# Mutations in a minibinder designed against Skp

The target was the outer membrane chaperone Skp from Bacteroidota.

Target sequence: MKRNFILIAVMVFSSLVAHAQKMGYVNLQEIYVQLPEIKQANSDLDVMKDMFKKKGEEMVRQLQIKYQEFQQKQAKGELSPIEAEKQANDLKAEEQKIMEFDQTSQKTMVSKSEELLAPIHEKVEKAIKDVAAENQFLYIFDSSQGLVLYADSTANVTSLVKAKLGIKE

Starting binder sequence: MSTENLTPKQKKQQILFEGMIAALRVLFDNLSYPSIDDGLARLKAKATRKTARKKIKFYKKAMEAL

Predicted structure:
Amino acid sequence: MKRNFILIAVMVFSSLVAHAQKMGYVNLQEIYVQLPEIKQANSDLDVMKDMFKKKGEEMVRQLQIKYQEFQQKQAKGELSPIEAEKQANDLKAEEQKIMEFDQTSQKTMVSKSEELLAPIHEKVEKAIKDVAAENQFLYIFDSSQGLVLYADSTANVTSLVKAKLGIKE
Amino acid sequence: MSTENLTPKQKKQQILFEGMIAALRVLFDNLSYPSIDDGLARLKAKATRKTARKKIKFYKKAMEAL
């Protein structure tokens, strides 16, 4: 009788422990900034940004030169009203080309960033899922966004995820 | 020989143009690409928006069939 009650109490207590859900956390920012693929992607995007900046600055320089020539001719009375209007319209067309180049440059950089990031994200997500399955985690939270105010250091899986990705310290 | 003096209108045009040039340079000085966090959020939003556009096309066709 007393032995059976103790066995029942152990079984109930064990079932309560079995319902405890294992939670981990990972510093995603730390993972991404150490990936060679991210370093390469940032380098490629920086090169693209510098190329667009240099091209845009050259277009602006050319516009400035053309405007200065237009003003000098106007001040000297060398342009008829029809010629002045045509040159003013040509300058407006050049301004519009610069605005279009800016819009296209921004769109291209965003599109390229998404193209480069997508396969890297898939790789990191798979590594996290593998760590979760191997270590029986139900949840793994991202700790790099300031939403995890406290967690025991034993729940930190950042090193395990790094190992899955082949990242050395 | 005409002097190089600008009319009041031409002086205003010069000031406005110099402001335009400075503004155009600011655009290229501030080119940027998304951070990793913004990039991840954009990927999620892109998938959600694609689904929504497919639904809009479906409902438009269904309404036209009535």
């Amino acid at each position: 009788m007393k032995r059976n009650f103790i066995l029942i109490a152990v079984m109930v207590f064990s079932s309560l422990v079995a319902h405890a859900q294992k939670m981990g956390y990972v510093n995603l920012q730390e993972i991404y900034v150490q990936l060679p693929e991210i370093k390469q992607a940032n380098s490629d995007l920086d090169v693209m940004k510098d190329m667009f900046k240099k091209k845009g600055e050259e277009m602006v320089r050319q516009l400035q030169i053309k405007y200065q020539e237009f003003q000098q001719k106007q001040a000297k009375g060398e342009l008829s009203p029809i010629e002045a209007e045509k040159q003013a319209n040509d300058l407006k067309a050049e301004e519009q080309k610069i605005m279009e180049f800016d819009q296209t440059s921004q769109k291209t950089m965003v599109s390229k960033s998404e193209e480069l990031l997508a396969p890297i994200h898939e790789k990191v997500e798979k590594a996290i899922k593998d760590v979760a399955a191997e270590n029986q985690f139900l949840y793994i939270f991202d700790s790099s966004q300031g939403l995890v105010l406290y967690a025991d250091s034993t729940a930190n899986v950042t090193s395990l995820v790094k190992a899955k990705l082949g990242i050395k310290e | 020989m005409s002097t190089e003096n600008l009319t009041p209108k031409q002086k205003k045009q010069q000031i406005l143009f110099e402001g335009m040039i400075a503004a155009l340079r600011v655009l290229f000085d501030n080119l940027s690409y998304p951070s990793i966090d913004d990039g991840l959020a954009r990927l999620k939003a892109k998938a959600t928006r694609k689904t929504a556009r497919k639904k809009i096309k479906f409902y438009k066709k269904a309404m036209e069939a009535l």

All structures were computer models, and their effects on binding were predicted rather than measured.

## S2G and T3D

The S2G/T3D variant was predicted to bind the target about as well as the starting design. In the binder's N-terminal loop, Ser2 had only grazed target Ala75, and Gly2 made no stable contact. Neither Thr3 nor Asp3 engaged the target, so little changed at the interface. The starting design was retained.

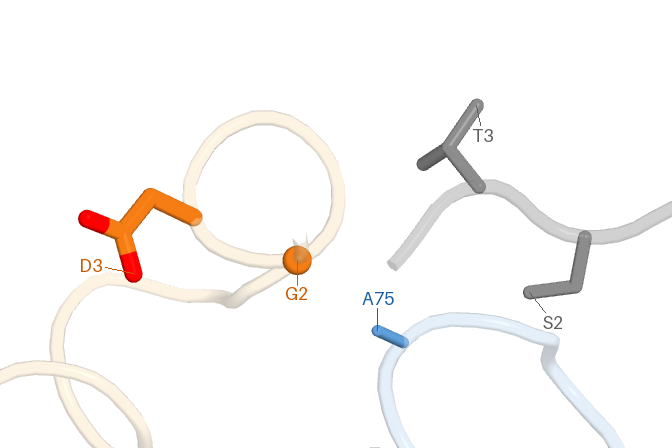
S2G and T3D near target Ala75, with the old binder overlaid on the new pose, old side chains in gray, new ones in orange and target residues in blue. Only one of the repeated predictions is pictured each time, with dashes for its possible hydrogen bonds; the text counts only contacts that most of the models share.

## I21M and L27V

After I21M and L27V, the modelled binder held the target about as tightly as the starting design. In binder helix 1, Met21 covered target Val60, Leu63 and Gln64 as Ile21 had, consistent with one nonpolar side chain substituting for another. The shorter Val27 kept contact with target Asp102 but no longer reached Met99. Neither mutation was kept.

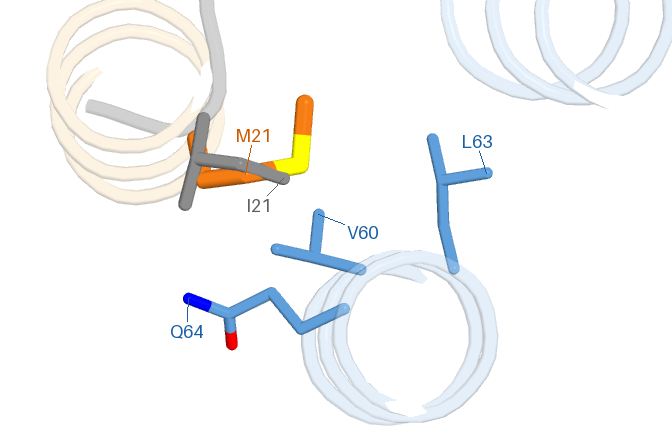
I21M beside target Val60, Leu63 and Gln64.

## T3D and K44A

With T3D and K44A, predicted engagement with the target remained steady. Binder positions 3, in the N-terminal loop, and 44, in helix 2, lacked stable target contacts before and after, which probably explained their tolerance of charge changes. The starting design remained the best so far.

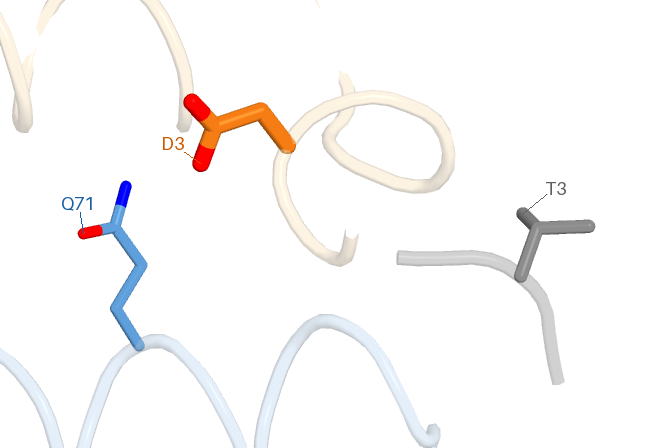
T3D with target Gln71, the old binder overlaid on the new pose.

## I21H and L31S

The I21H/L31S variant was a far worse predicted binder than the starting design. Leu31, in the loop between the binder's helices, had nestled among target Lys49, Phe52, Lys53, Gln106 and Met109, whereas the small, polar Ser31 only brushed Lys53. Binder His21 hydrogen-bonded to target Gln64 and met Tyr67 but left Val60 and Leu63, and the pose shifted. Lost nonpolar packing at either site could have been responsible. Both mutations were discarded.

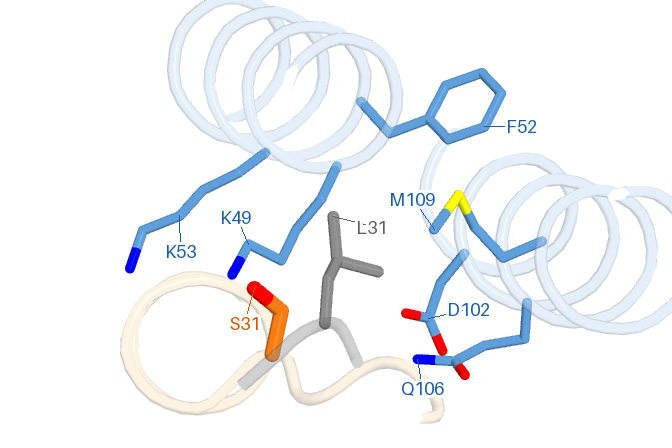
L31S with target Lys49, Phe52, Lys53, Gln106 and Met109.

## M20K and F28H

After M20K and F28H, the binder was expected to hold the target more loosely than the starting design. In helix 1, Lys20 added a salt bridge to target Glu95, against which Met20 had rested. Binder His28 hydrogen-bonded to target Asp102 and the backbone of Lys53 and Glu57, but lost the contacts of Phe28 with Val60, Ile98 and Phe101. The pose shifted, and the new polar bonds apparently did not compensate. The pair was dropped.

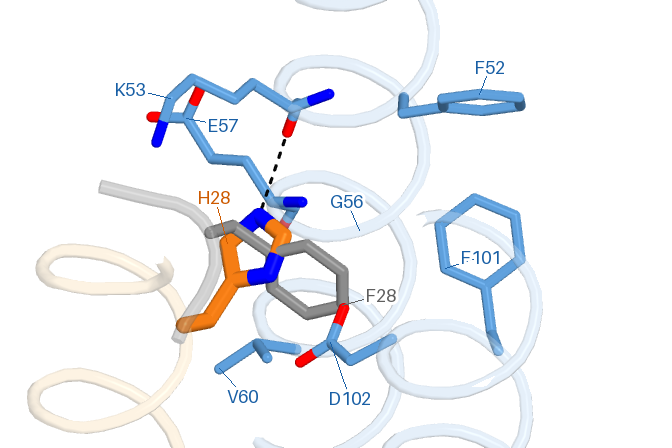
F28H among target Lys53, Gly56, Glu57, Val60, Phe101 and Asp102.

## N5G and D37N

With N5G and D37N, predicted engagement with the target strengthened. Binder Gly5, like Asn5, only skimmed target Ala75. In the interhelical loop, Asp37 had lightly touched target Gln29 and Gln145, and the neutral Asn37 lay just as lightly against Gln29, Val33 and Asn42.

These contacts did not explain the gain, which may have arisen elsewhere. Binder Arg49 gained a hydrogen bond to target Gln106, binder Arg53 a salt bridge to Asp102, and binder Gln10 a backbone hydrogen bond with Gln71. This variant became the best design so far.

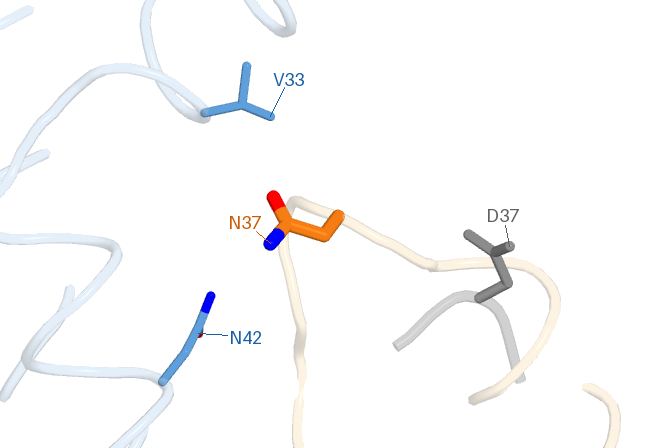
D37N near target Val33 and Asn42, the old binder overlaid on the new pose.

## L6I and R49E

The L6I/R49E variant was predicted to bind far worse than the best design so far. In binder helix 2, Arg49 had formed a salt bridge with target Asp102 and a hydrogen bond with Gln106. Glu49 made no stable contact, plausibly because it shared the charge of Asp102, and the bridge from binder Arg53 also disappeared. Binder Ile6 lost the faint contacts of Leu6 with target Gln71 and Ala75. Neither mutation was carried forward.

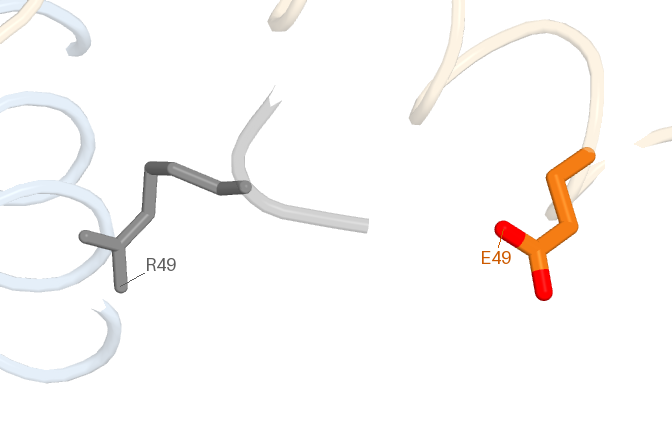
R49E with the old binder overlaid on the new pose and no target residue close enough to draw.

## F17S and Y33V

After F17S and Y33V, the modelled hold on the target was looser than that of the best design so far. In binder helix 1, Ser17 kept target Tyr67 and hydrogen-bonded to Gln71, but gave up the contacts of Phe17 with Leu63 and Gln64. In the binder's loop, Val33 lay against target Leu45, Asp46 and Lys49, but lacked the hydrogen bond of Tyr33 to Asp46 and its reach to Met109 and Ser113. Removing either ring may have been costly, and both were retained.

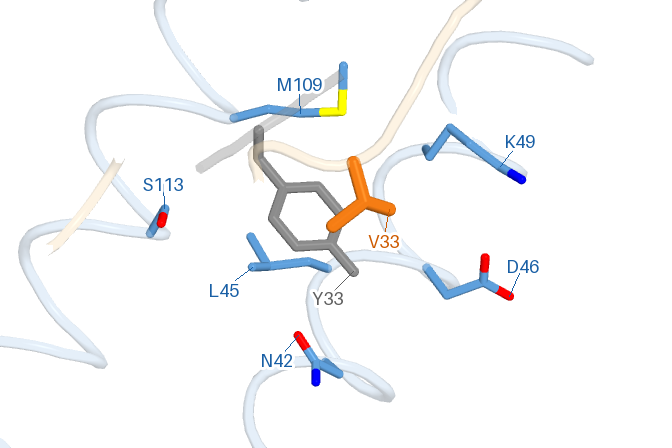
Y33V with target Leu45, Asp46, Lys49, Met109 and Ser113.

## F17L and L27V

With F17L and L27V, predicted engagement weakened relative to the best design so far. Binder Leu17, although nonpolar, reached only target Tyr67, losing Leu63 and Gln64, and binder Val27 again lost target Met99. The earlier tolerance of L27V alongside I21M hinted that position 17 needed a larger side chain, though F17L was not tested alone. The variant was set aside.

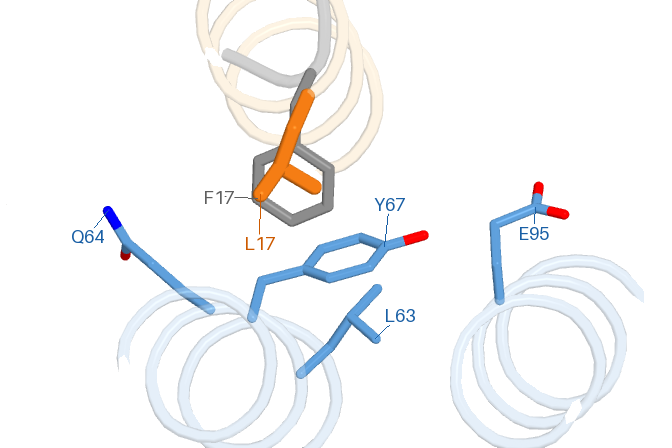
F17L beside target Leu63, Gln64 and Tyr67.

## L6I and Q10K

The L6I/Q10K variant was predicted to bind as well as the best design so far. Binder Ile6 again made no stable contact. In helix 1, Lys10 only grazed target Ala75 and lacked the backbone hydrogen bond between Gln10 and target Gln71, which therefore seemed dispensable. The tolerance of L6I here also pointed to R49E as the likelier cause of the earlier large loss. Neither mutation was adopted.

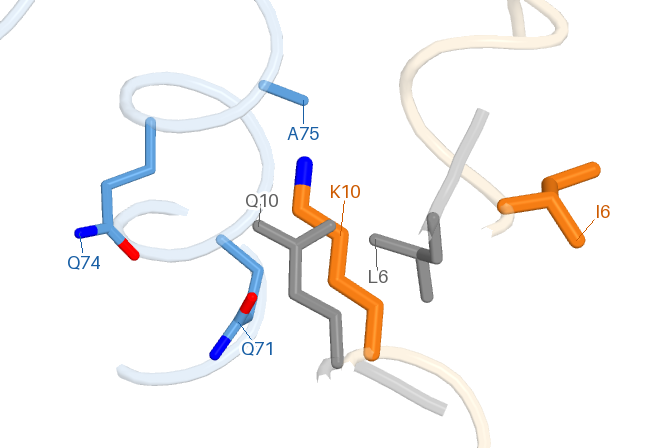
Q10K and L6I near target Gln71, Gln74 and Ala75.

## R25L and R42K

After R25L and R42K, the binder was expected to hold the target far more loosely than the best design so far. In helix 1, Arg25 had both lain against target Val60 and hydrogen-bonded to Gln64. Leu25 kept Val60 but could not form that bond, and placed a nonpolar group against target Glu57. In helix 2, Lys42 lost the marginal contact of Arg42 with target Val110. The contacts changed more at position 25, but the effects were not separated. Both arginines were kept.

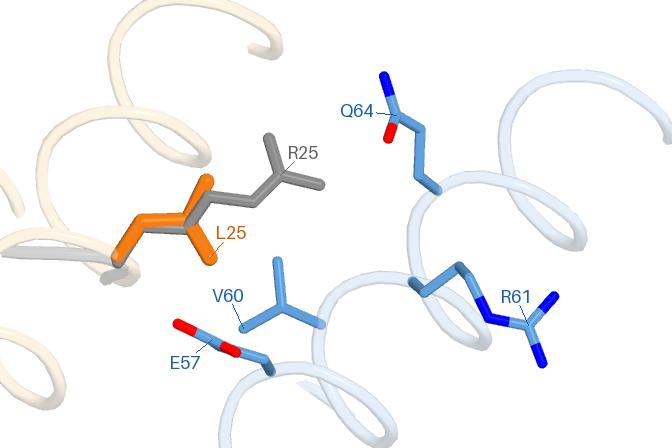
R25L with target Glu57, Val60, Arg61 and Gln64.

## I36Y and E64D

With I36Y and E64D, predicted engagement rose above that of the best design so far. In the binder's loop, Tyr36 preserved the packing of Ile36 against target Tyr32, Ile38 and Leu117, and added a hydrogen bond to His121 and a backbone hydrogen bond with Gln29. A ring tipped with a hydroxyl appeared to suit this nonpolar patch with its polar edge. In binder helix 2, Asp64 formed a salt bridge with target Lys92, which Glu64 had scarcely reached. Either could have contributed, and both were carried forward.

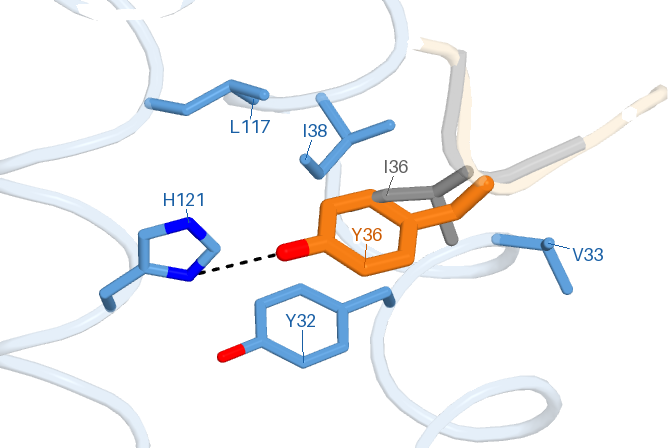
I36Y among target Tyr32, Ile38, Leu117 and His121.

## L40E and R53L

The L40E/R53L variant was as good a predicted binder as the best design so far, which now included Tyr36 and Asp64. In binder helix 2, neither Leu40 nor Glu40 made stable target contact. Binder Leu53 only brushed target Met99, whereas Arg53 had lain against Met99 and Gln103 and formed a salt bridge with Asp102. That bridge seemed expendable, perhaps because binder Arg49 also paired with Asp102. The mutations were not kept.

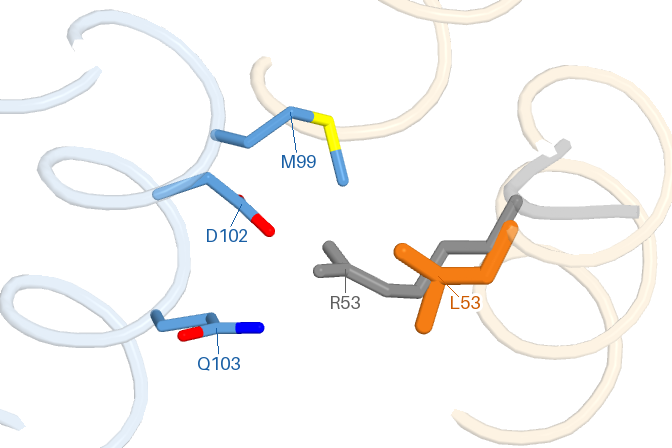
R53L near target Met99, Asp102 and Gln103.

## M20D and Y33W

After M20D and Y33W, the modelled hold on the target was far looser than that of the best design so far. Binder Asp20 placed a negative charge beside target Glu95, where Met20 had been neutral. Binder Trp33 met target Lys49 and Met109, but lost the hydrogen bonds of Tyr33 to Asp46 and the Asn42 backbone, along with its packing against Leu45 and Ser113. Charge repulsion, a poorly fitting ring or both may have caused the loss. The variant was discarded.

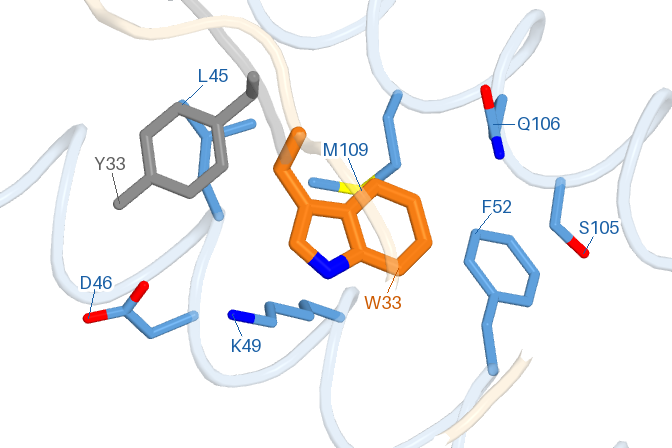
Y33W with target Leu45, Asp46, Lys49 and Met109.

## K60M and D64W

With K60M and D64W, predicted engagement remained level with the best design so far. In binder helix 2, Met60 rested against target Glu95, which Lys60 had only grazed. Binder Trp64 exchanged the salt bridge to target Lys92 for packing against Phe70, Ala88, Leu91, Lys92 and Glu95, plus a hydrogen bond to Glu95. Losses in helix 1, including the hydrogen bond from binder Glu18 to target Gln64, may have offset this broader contact. Neither mutation was adopted.

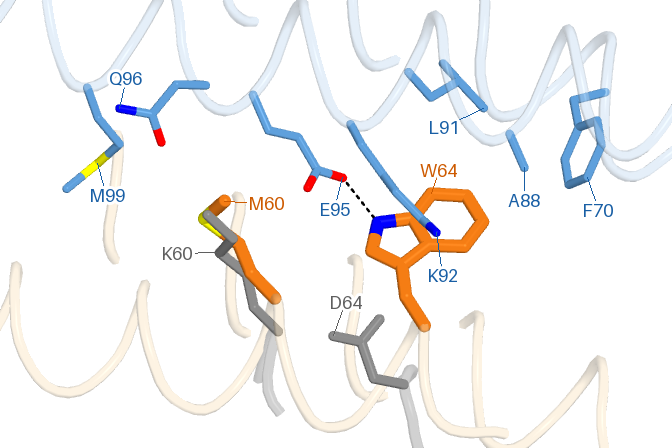
D64W and K60M with target Phe70, Ala88, Leu91, Lys92 and Glu95.

## F17W and F28N

The F17W/F28N variant was predicted to bind about as well as the best design so far. Binder Trp17 kept target Leu63 and Tyr67, lost Gln64 and extended to Leu91, Lys92 and Glu95. Binder Asn28 hydrogen-bonded to the backbone of target Lys53, but lost the contacts of Phe28 with Ile98, Phe101 and Asp102. A gain at one site may have balanced a loss at the other, or Phe28 may have mattered less than its contacts suggested. The pair was not kept.

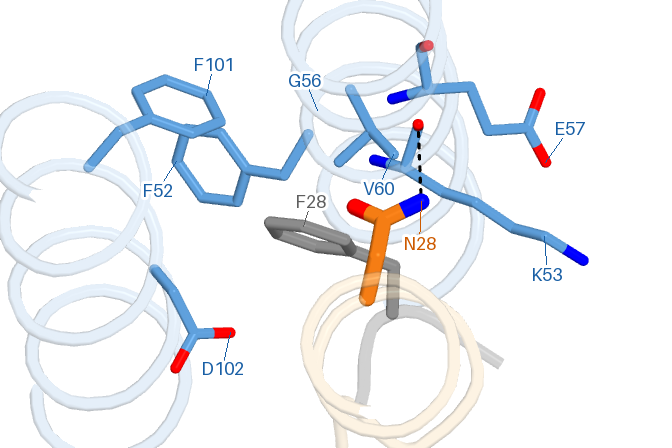
F28N with target Lys53, Gly56, Phe101 and Asp102.

## Final design

The best design overall carried N5G, I36Y, D37N and E64D. It was predicted to bind far better than the starting design, and its interface was modelled with confidence.

Final binder sequence: MSTEGLTPKQKKQQILFEGMIAALRVLFDNLSYPSYNDGLARLKAKATRKTARKKIKFYKKAMDAL

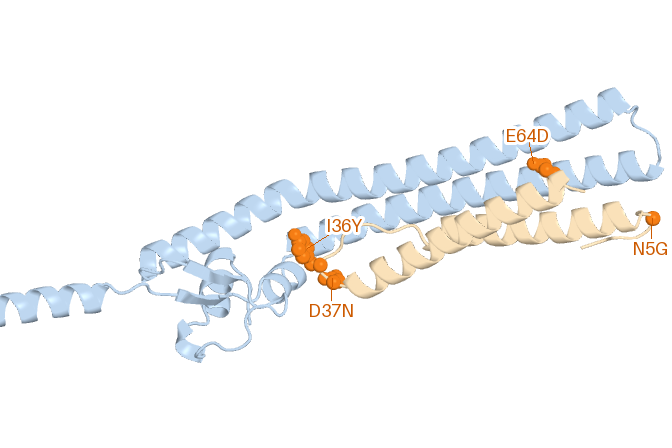
The whole final complex, with the target in pale blue, the binder in pale orange and side chains that differ from the start as orange spheres.

## What the predictions favored

Because mutations were made in pairs, preferences at single positions remained inferences. Along binder helix 1, the predictions favored an aromatic residue at 17 against target Leu63 and Tyr67, isoleucine or methionine at 21 against Val60 and Leu63, and an uncharged methionine at 20 beside Glu95. Binder Arg25 suited target Val60 and Gln64 by combining packing with a hydrogen bond. Binder Leu24, never varied, and Phe28 covered the nonpolar surface around target Ile98, although asparagine at 28 was tolerated alongside Trp17.

In the binder's interhelical loop, the predictions favored leucine at 31 against target Phe52, and tyrosines at 33 and 36 that packed while hydrogen-bonding to target Asp46 and His121, respectively. In helix 2, they favored arginine at 49 facing target Asp102 and Gln106, while position 64 accepted aspartate or tryptophan near target Lys92. Gly5 and Asn37 were favored as a pair despite little direct contact.

The changes to avoid were those found in variants with weaker predicted binding: acidic residues at binder positions 20 and 49 facing target carboxylates, smaller side chains at 17 and 31, histidine at 21 or 28, lysine at 20, and replacement of Arg25 or Tyr33.